Student: The target is a mobilization protein from Brucellaceae, possibly just one domain of it: MASSKQQAERLRKQRERQKEYRDRMRAERKPTRDDVARVFLHFMIAKAMKSGNQDGMEKLIDLLLDGLADQGFDKDASLDVIDDLIDR

The starting antibody Fv, numbered sequentially along each chain, is: VH: QVQLQQSGAELAKPGASVNLSCKASGYFFTLKYMHWVKQRPGQGLEWIGYINPSKGETSYNQQFKDKATLTADKSSSTAYMQLSRLTYEDSSVYYCARGRLPYPRRRGRMSVWGTGTTVTVSS VL: DVLMTQIPLSLPVSLGDQASISCRSSQNSLLSDNPNNLEWYLQKPGQSPKLLIYKVSNRASGVPDRFSGSGSGTDFTLKISRVEAEDLGVYYCFQSFQSPYTFGSGTKLEIK

Folding the sequences together gives this model.
Amino acid sequence: MASSKQQAERLRKQRERQKEYRDRMRAERKPTRDDVARVFLHFMIAKAMKSGNQDGMEKLIDLLLDGLADQGFDKDASLDVIDDLIDR
Amino acid sequence: QVQLQQSGAELAKPGASVNLSCKASGYFFTLKYMHWVKQRPGQGLEWIGYINPSKGETSYNQQFKDKATLTADKSSSTAYMQLSRLTYEDSSVYYCARGRLPYPRRRGRMSVWGTGTTVTVSS
Amino acid sequence: DVLMTQIPLSLPVSLGDQASISCRSSQNSLLSDNPNNLEWYLQKPGQSPKLLIYKVSNRASGVPDRFSGSGSGTDFTLKISRVEAEDLGVYYCFQSFQSPYTFGSGTKLEIK
């Protein structure tokens, strides 16, 4: 019973630290890992569209599917996400 | 932005042929199936077929296999449908519609549609 | 060929009503390789069709959450919780679990 109170207090302090971290990152204009990944993905899609290298894009999609499958993601669901990302 | 621009209205006589075009922009033309759909005046939608623009692979509704021929020109990002031996029943609006990645068994989900081309067959 | 039967063919409503549209396939989608390949399209007057729902229940980008899809096998349903003027038009179900792919006959949603 005492450990439940101690655990709740630790979780509350953890959430406060995470909020403070996010607020500082915004104030410093520092991107998150997801921001960098999104910008990189957009660049790769735009470059492939500009170059017209569609065989290379298909091969990249196959590599993505294999990597996602290795991490336990369903291939059809992964294709849906990839298909939507290409539309963006 | 993704767009499918279809060619202008066609007037044709029975027995003639017409070639309809669908120019894609704003995405990788060869990475998505292109579907074609027929709509008779005041009526519902009929699926004609699709083409994989990368490889030229086609699939047709059997009802249309002797009527429609689907092709694609990768260099111009344009899909084509030729309708042959026209009859009055071919008078319709014809749509192109972008499908999904041509990865095995990925079908449907026509997320972007052209504005349609009206074909009128009249003597 | 898979016949897609839509009920009703015409659905008069008042704005703000709930609407329910049924689509029944002549073949069981669960026996196909792609049992969830069922979609709903809306064609507004004078416009091209637009994708609303894919894989039975997933809303396409930009589609309001008042639209929902459900079903499996032979019976599929589209529901609109509160009809708005922009929702008027003809709704089509579409199956791509078996070639040739087929549309339903359409349901016209119109003002009473």

Tutor: Every structure and change in binding here is computed, not measured.

Student: Would a mutant with heavy-chain K32->R and R109->D plus light-chain S61->K outcompete the starting baseline?

Tutor: Plausibly not; they are predicted to be evenly matched. In CDR-H1, R32 keeps lysine's salt bridges to the target's D83 and D87. D109 loses a marginal contact in CDR-H3, while light-chain K61 reaches the target's R88. The baseline stays.

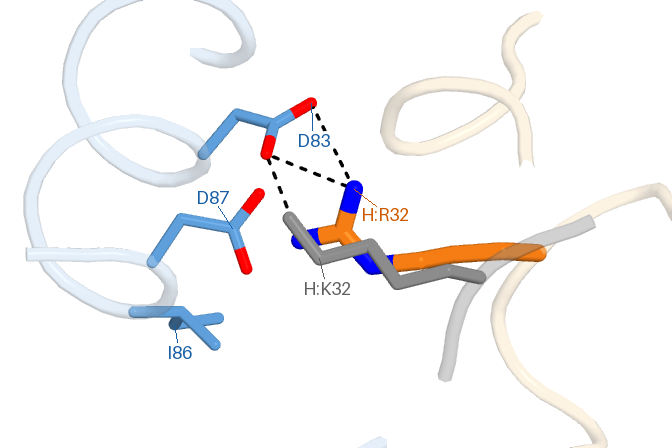
Heavy-chain K32->R near target D83, I86 and D87, with the old side chain gray, the new one orange and target residues blue. Only one of the repeated predictions is pictured each time, with dashes for its possible hydrogen bonds; the discussion ignores those that don't recur across predictions.

Student: Predict the consequence of heavy-chain F28->V, T30->F and S111->G.

Tutor: Probably no change in engagement. In CDR-H1, F28 lies against the target's A48, M49, Q54 and M57, whereas the smaller valine reaches only M49. F30 gives up threonine's hydrogen bond to Q54 but adds contact with M49, perhaps compensating. Position 111 stays off the interface.

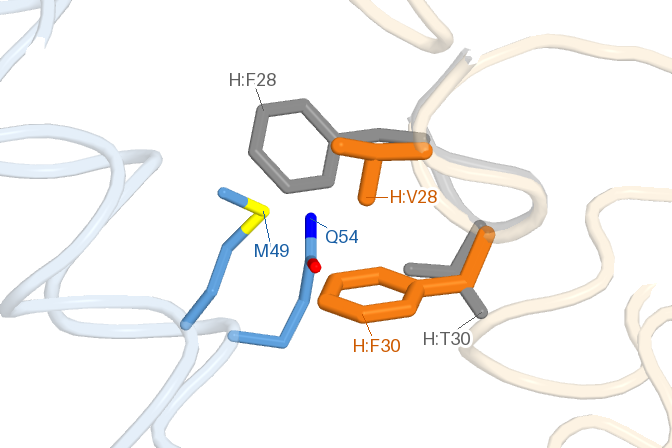
Heavy-chain F28->V and T30->F near target M49 and Q54, with the old binder laid onto the new pose.

Student: Does heavy-chain F29->K make this a weaker binder?

Tutor: Not weaker, just equivalent in the prediction. F29 only grazes the target's Q54 and lysine finds no lasting partner, so this side chain seems to contribute little directly.

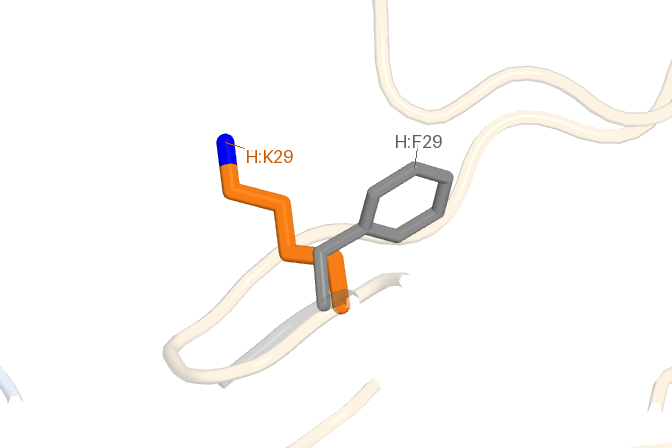
Heavy-chain F29->K, with no target residue close enough to draw.

Student: Will the target be bound less tightly after heavy-chain F28->P?

Tutor: No, it is expected to be bound equally tightly. Proline keeps the target's M49 and Q54 and trades A48 and M57 for I45 and I86. This largely nonpolar patch apparently does not require an aromatic ring.

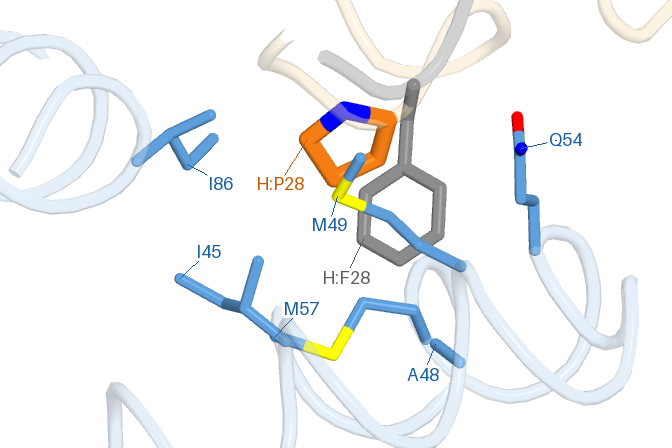
Heavy-chain F28->P among target I45, A48, M49, Q54, M57 and I86.

Student: Does the heavy-chain T30->D mutant gain or lose affinity?

Tutor: Neither; predicted affinity is conserved. The hydrogen bond to target Q54 goes, and aspartate rests against M49 as the pose shifts. Heavy-chain L31 leaves the target's E58 for I45 and I86, so the loop seems able to settle in more than one way.

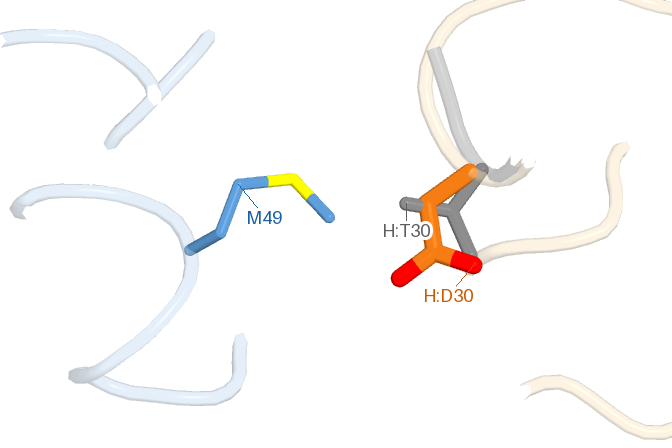
Heavy-chain T30->D beside target M49, with the old binder laid onto the new pose.

Student: Would heavy-chain K32->R alone outcompete the baseline?

Tutor: Plausibly not; the models look level. Arginine preserves the salt bridges to target D83 and D87 and adds a hydrogen bond to D83's backbone, while heavy-chain L101 loses its own to D83. Either positive side chain appears to serve.

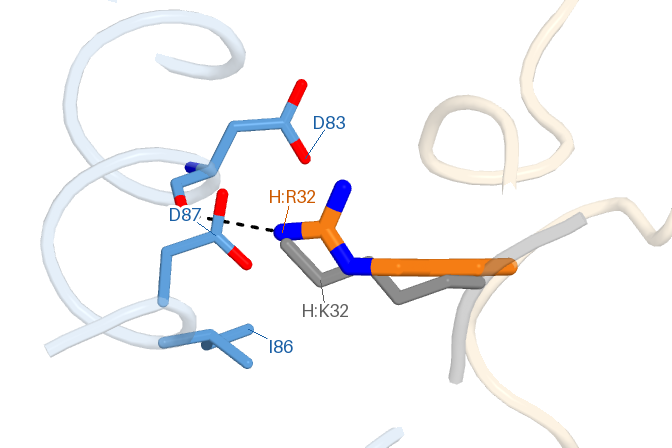
Heavy-chain K32->R with target D83, I86 and D87.

Student: What do you predict for heavy-chain G26->S, F28->Y and R106->I?

Tutor: Probably unchanged engagement. The pose shifts, with Y28 moving to the target's H42 and S26 making no lasting contact. In CDR-H3, I106 keeps arginine's contact with target L79 but cannot form its salt bridge to D80. A new bridge from heavy-chain K55 to target E58 may offset that.

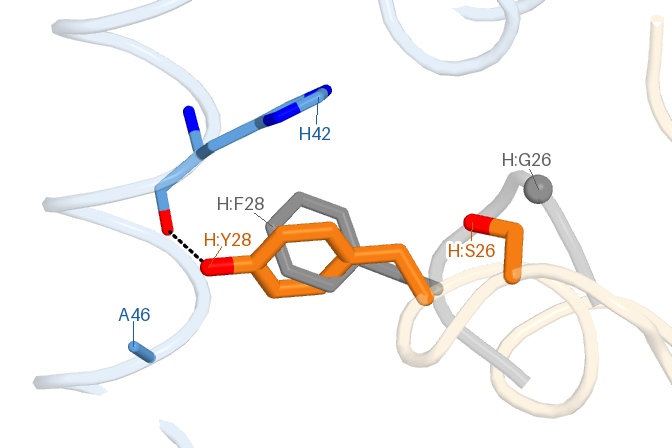
Heavy-chain F28->Y and G26->S near target H42 and A46, with the old binder laid onto the new pose.

Student: I wonder whether heavy-chain L31->G weakens binding.

Tutor: It is modelled as equivalent. Leucine sits against the target's M57 and E58, while glycine merely brushes M49 and I86. The binder repositions, bringing heavy-chain S54 and K55 against target Q54, which may make up for the missing side chain.

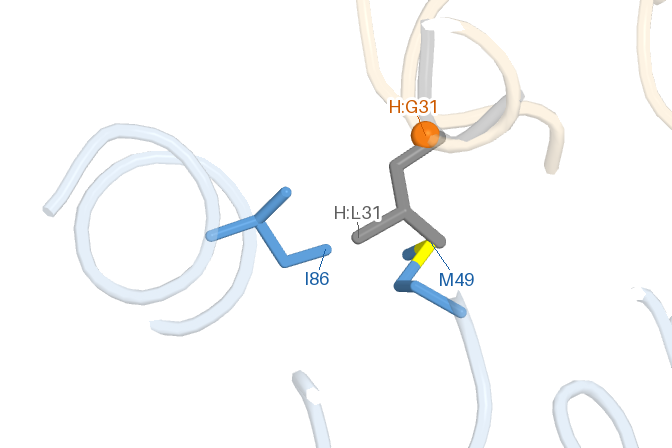
Heavy-chain L31->G near target M49 and I86, with the old binder laid onto the new pose.

Student: Is the target held less tightly with heavy-chain G26->F and T30->N plus light-chain Y54->F?

Tutor: No, just as tightly, by prediction. N30 still touches target Q54, now hydrogen bonding through the backbone. F26, like glycine, only skims target M49, and light-chain framework position 54 has no stable contact with either ring.

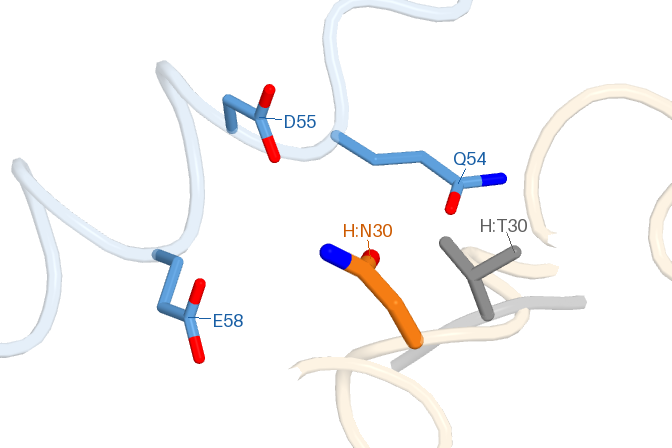
Heavy-chain T30->N near target Q54, D55 and E58.

Student: Explain whether heavy-chain L31->F gains or loses affinity.

Tutor: Neither; computed affinity holds. The ring keeps target M57 and exchanges E58 for M49, but the pose shifts and heavy-chain F28 loses A48 and M57. Extra bulk seems only to redistribute the packing, and the starting design remains the baseline.

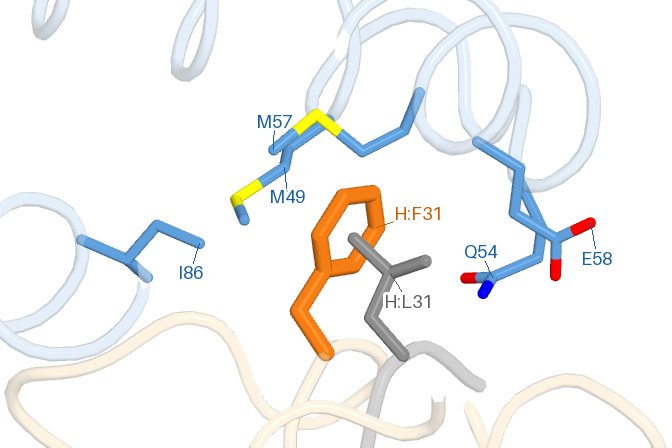
Heavy-chain L31->F among target M49, Q54, M57, E58 and I86.

Student: Would heavy-chain F28->I, T30->V and R100->K together outcompete the baseline?

Tutor: Yes, plausibly, since predicted binding improves. I28 keeps the target's M49, Q54 and M57 and swaps A48 for I45. V30 lies against Q54 and E58, with a backbone hydrogen bond to Q54. In CDR-H3, K100 touches target D83 but loses arginine's salt bridges to D80 and D83, while heavy-chain R106 gains one to D83. Branched aliphatic side chains may fit the helical surface better, though no mutation is isolated. All three carry forward.

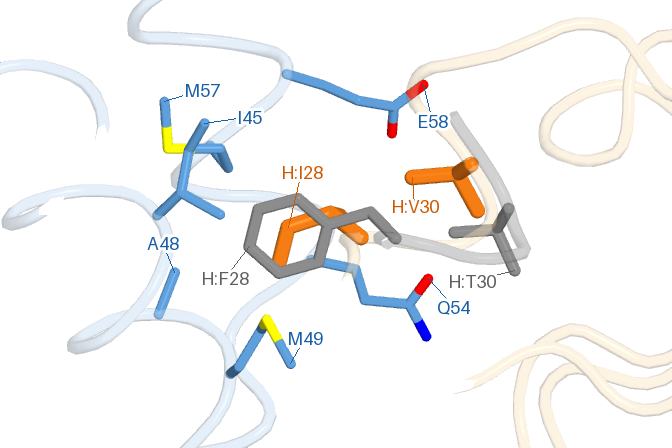
Heavy-chain F28->I and T30->V with target I45, A48, M49, Q54, M57 and E58.

Student: Predict the effect of heavy-chain R98->A, P102->K and R105->T.

Tutor: Probably stronger engagement. Within CDR-H3, A98 surrenders a salt bridge to target D87, but K102 forms one with E58, where proline had no lasting contact. T105 grazes target D76, which arginine did not engage, and heavy-chain R109 now pairs with that aspartate. Placement of positive charge may matter more than its amount, though the credit belongs to the set. This becomes the baseline.

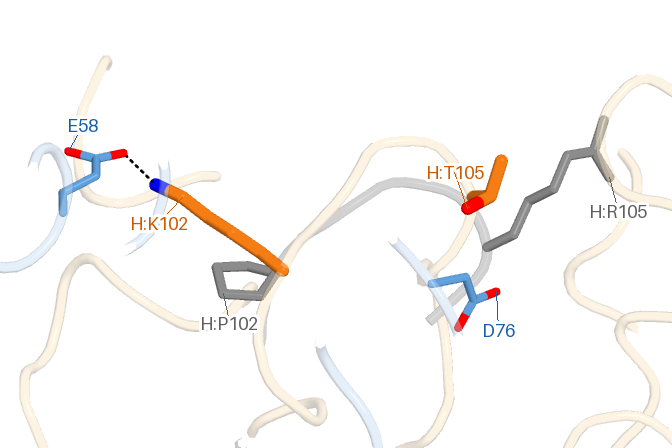
Heavy-chain P102->K and R105->T with target E58 and D76.

Student: Might heavy-chain V30->D, K100->D and L101->F make it a weaker binder?

Tutor: Yes, far weaker in the prediction. No reliable pose emerges, so new contacts cannot be read. In the baseline, V30 meets target Q54, K100 touches D83, and L101 nestles against L79, I82 and D83. Aspartate at 100 would plausibly be repelled by that acidic helix, and phenylalanine might crowd leucine's site. Aspartate at 30 was tolerated earlier, making it a less likely culprit. The baseline stands.

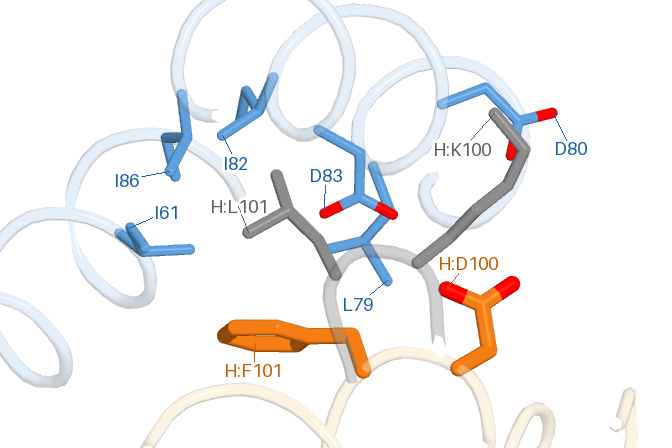
Heavy-chain L101->F and K100->D with target I61, L79, D80, I82, D83 and I86.

Student: Will the target be bound less tightly after light-chain Y54->K?

Tutor: No, it is predicted to be bound more tightly. In the current baseline, this framework tyrosine touches and hydrogen bonds to target D80, and lysine turns that into a salt bridge. Light-chain K55 also pairs with D80, and heavy-chain K100 with target D87. This lone mutation earns the credit, probably by matching the acidic surface's charge, and it joins the baseline.

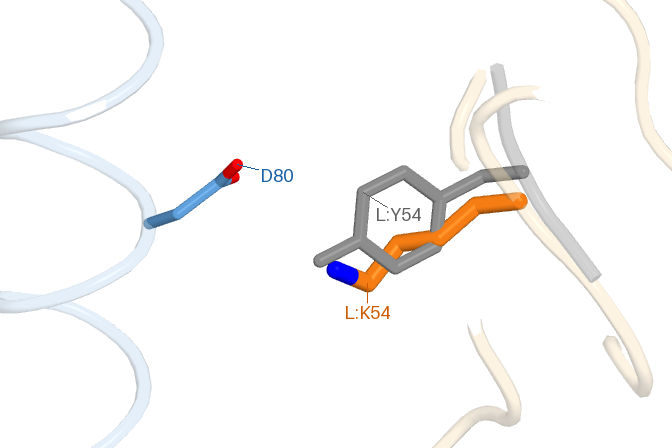
Light-chain Y54->K beside target D80.

Student: Does a mutant with heavy-chain I28->F, V30->T and K100->Q gain or lose affinity?

Tutor: It loses predicted affinity. F28 trades the target's I45 for A48 and G52, and T30 hydrogen bonds to Q54 but packs less than valine. Neutral Q100 drops the salt bridge to target D87 and only brushes D80 and D83. Heavy-chain K74 also loses its bonds to target Q54 and D55. Lost charge pairing could explain it, but so could the CDR-H1 reversions. The baseline is kept.

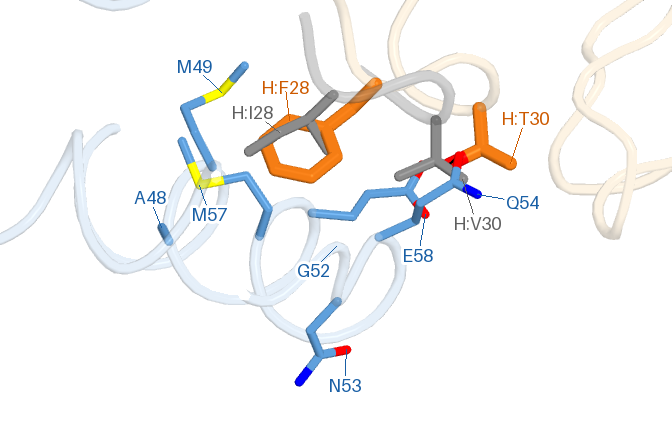
Heavy-chain I28->F and V30->T with target A48, M49, G52, N53, Q54, M57 and E58.

Student: Which design is best overall?

Tutor: The one combining heavy-chain F28->I, T30->V, R98->A, R100->K, P102->K and R105->T with light-chain Y54->K. It is predicted to bind far better than the start, with a confidently modelled interface: VH: QVQLQQSGAELAKPGASVNLSCKASGYIFVLKYMHWVKQRPGQGLEWIGYINPSKGETSYNQQFKDKATLTADKSSSTAYMQLSRLTYEDSSVYYCAAGKLKYPTRRGRMSVWGTGTTVTVSS VL: DVLMTQIPLSLPVSLGDQASISCRSSQNSLLSDNPNNLEWYLQKPGQSPKLLIKKVSNRASGVPDRFSGSGSGTDFTLKISRVEAEDLGVYYCFQSFQSPYTFGSGTKLEIK

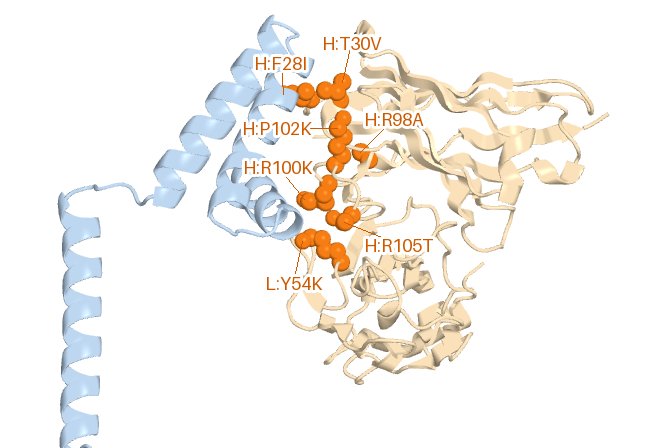
The whole final complex, with the target pale blue, the binder pale orange and side chains that differ from the start as orange spheres.

Student: What does this target want from a binder?

Tutor: The predictions favor positive side chains facing its acidic residues. Heavy-chain K100, R106 and R109 and light-chain K54 and K55 together cover the target's D76, D80, D83 and D87, while heavy-chain K102 and K74 pair with target E58 and D55.

They also favor nonpolar packing alongside those charges: heavy-chain I28 and L31 against the target's I45, M49, M57 and I61, and heavy-chain L101 and Y103 around target L79. Heavy-chain F29 and V30 hold target Q54 through backbone hydrogen bonds. CDR-H1 tolerates much variety, but added bulk there brings no predicted gain.

They suggest avoiding an acidic or neutral residue at heavy-chain 100, and perhaps a larger one at 101, although those mutations were only seen in combination with others.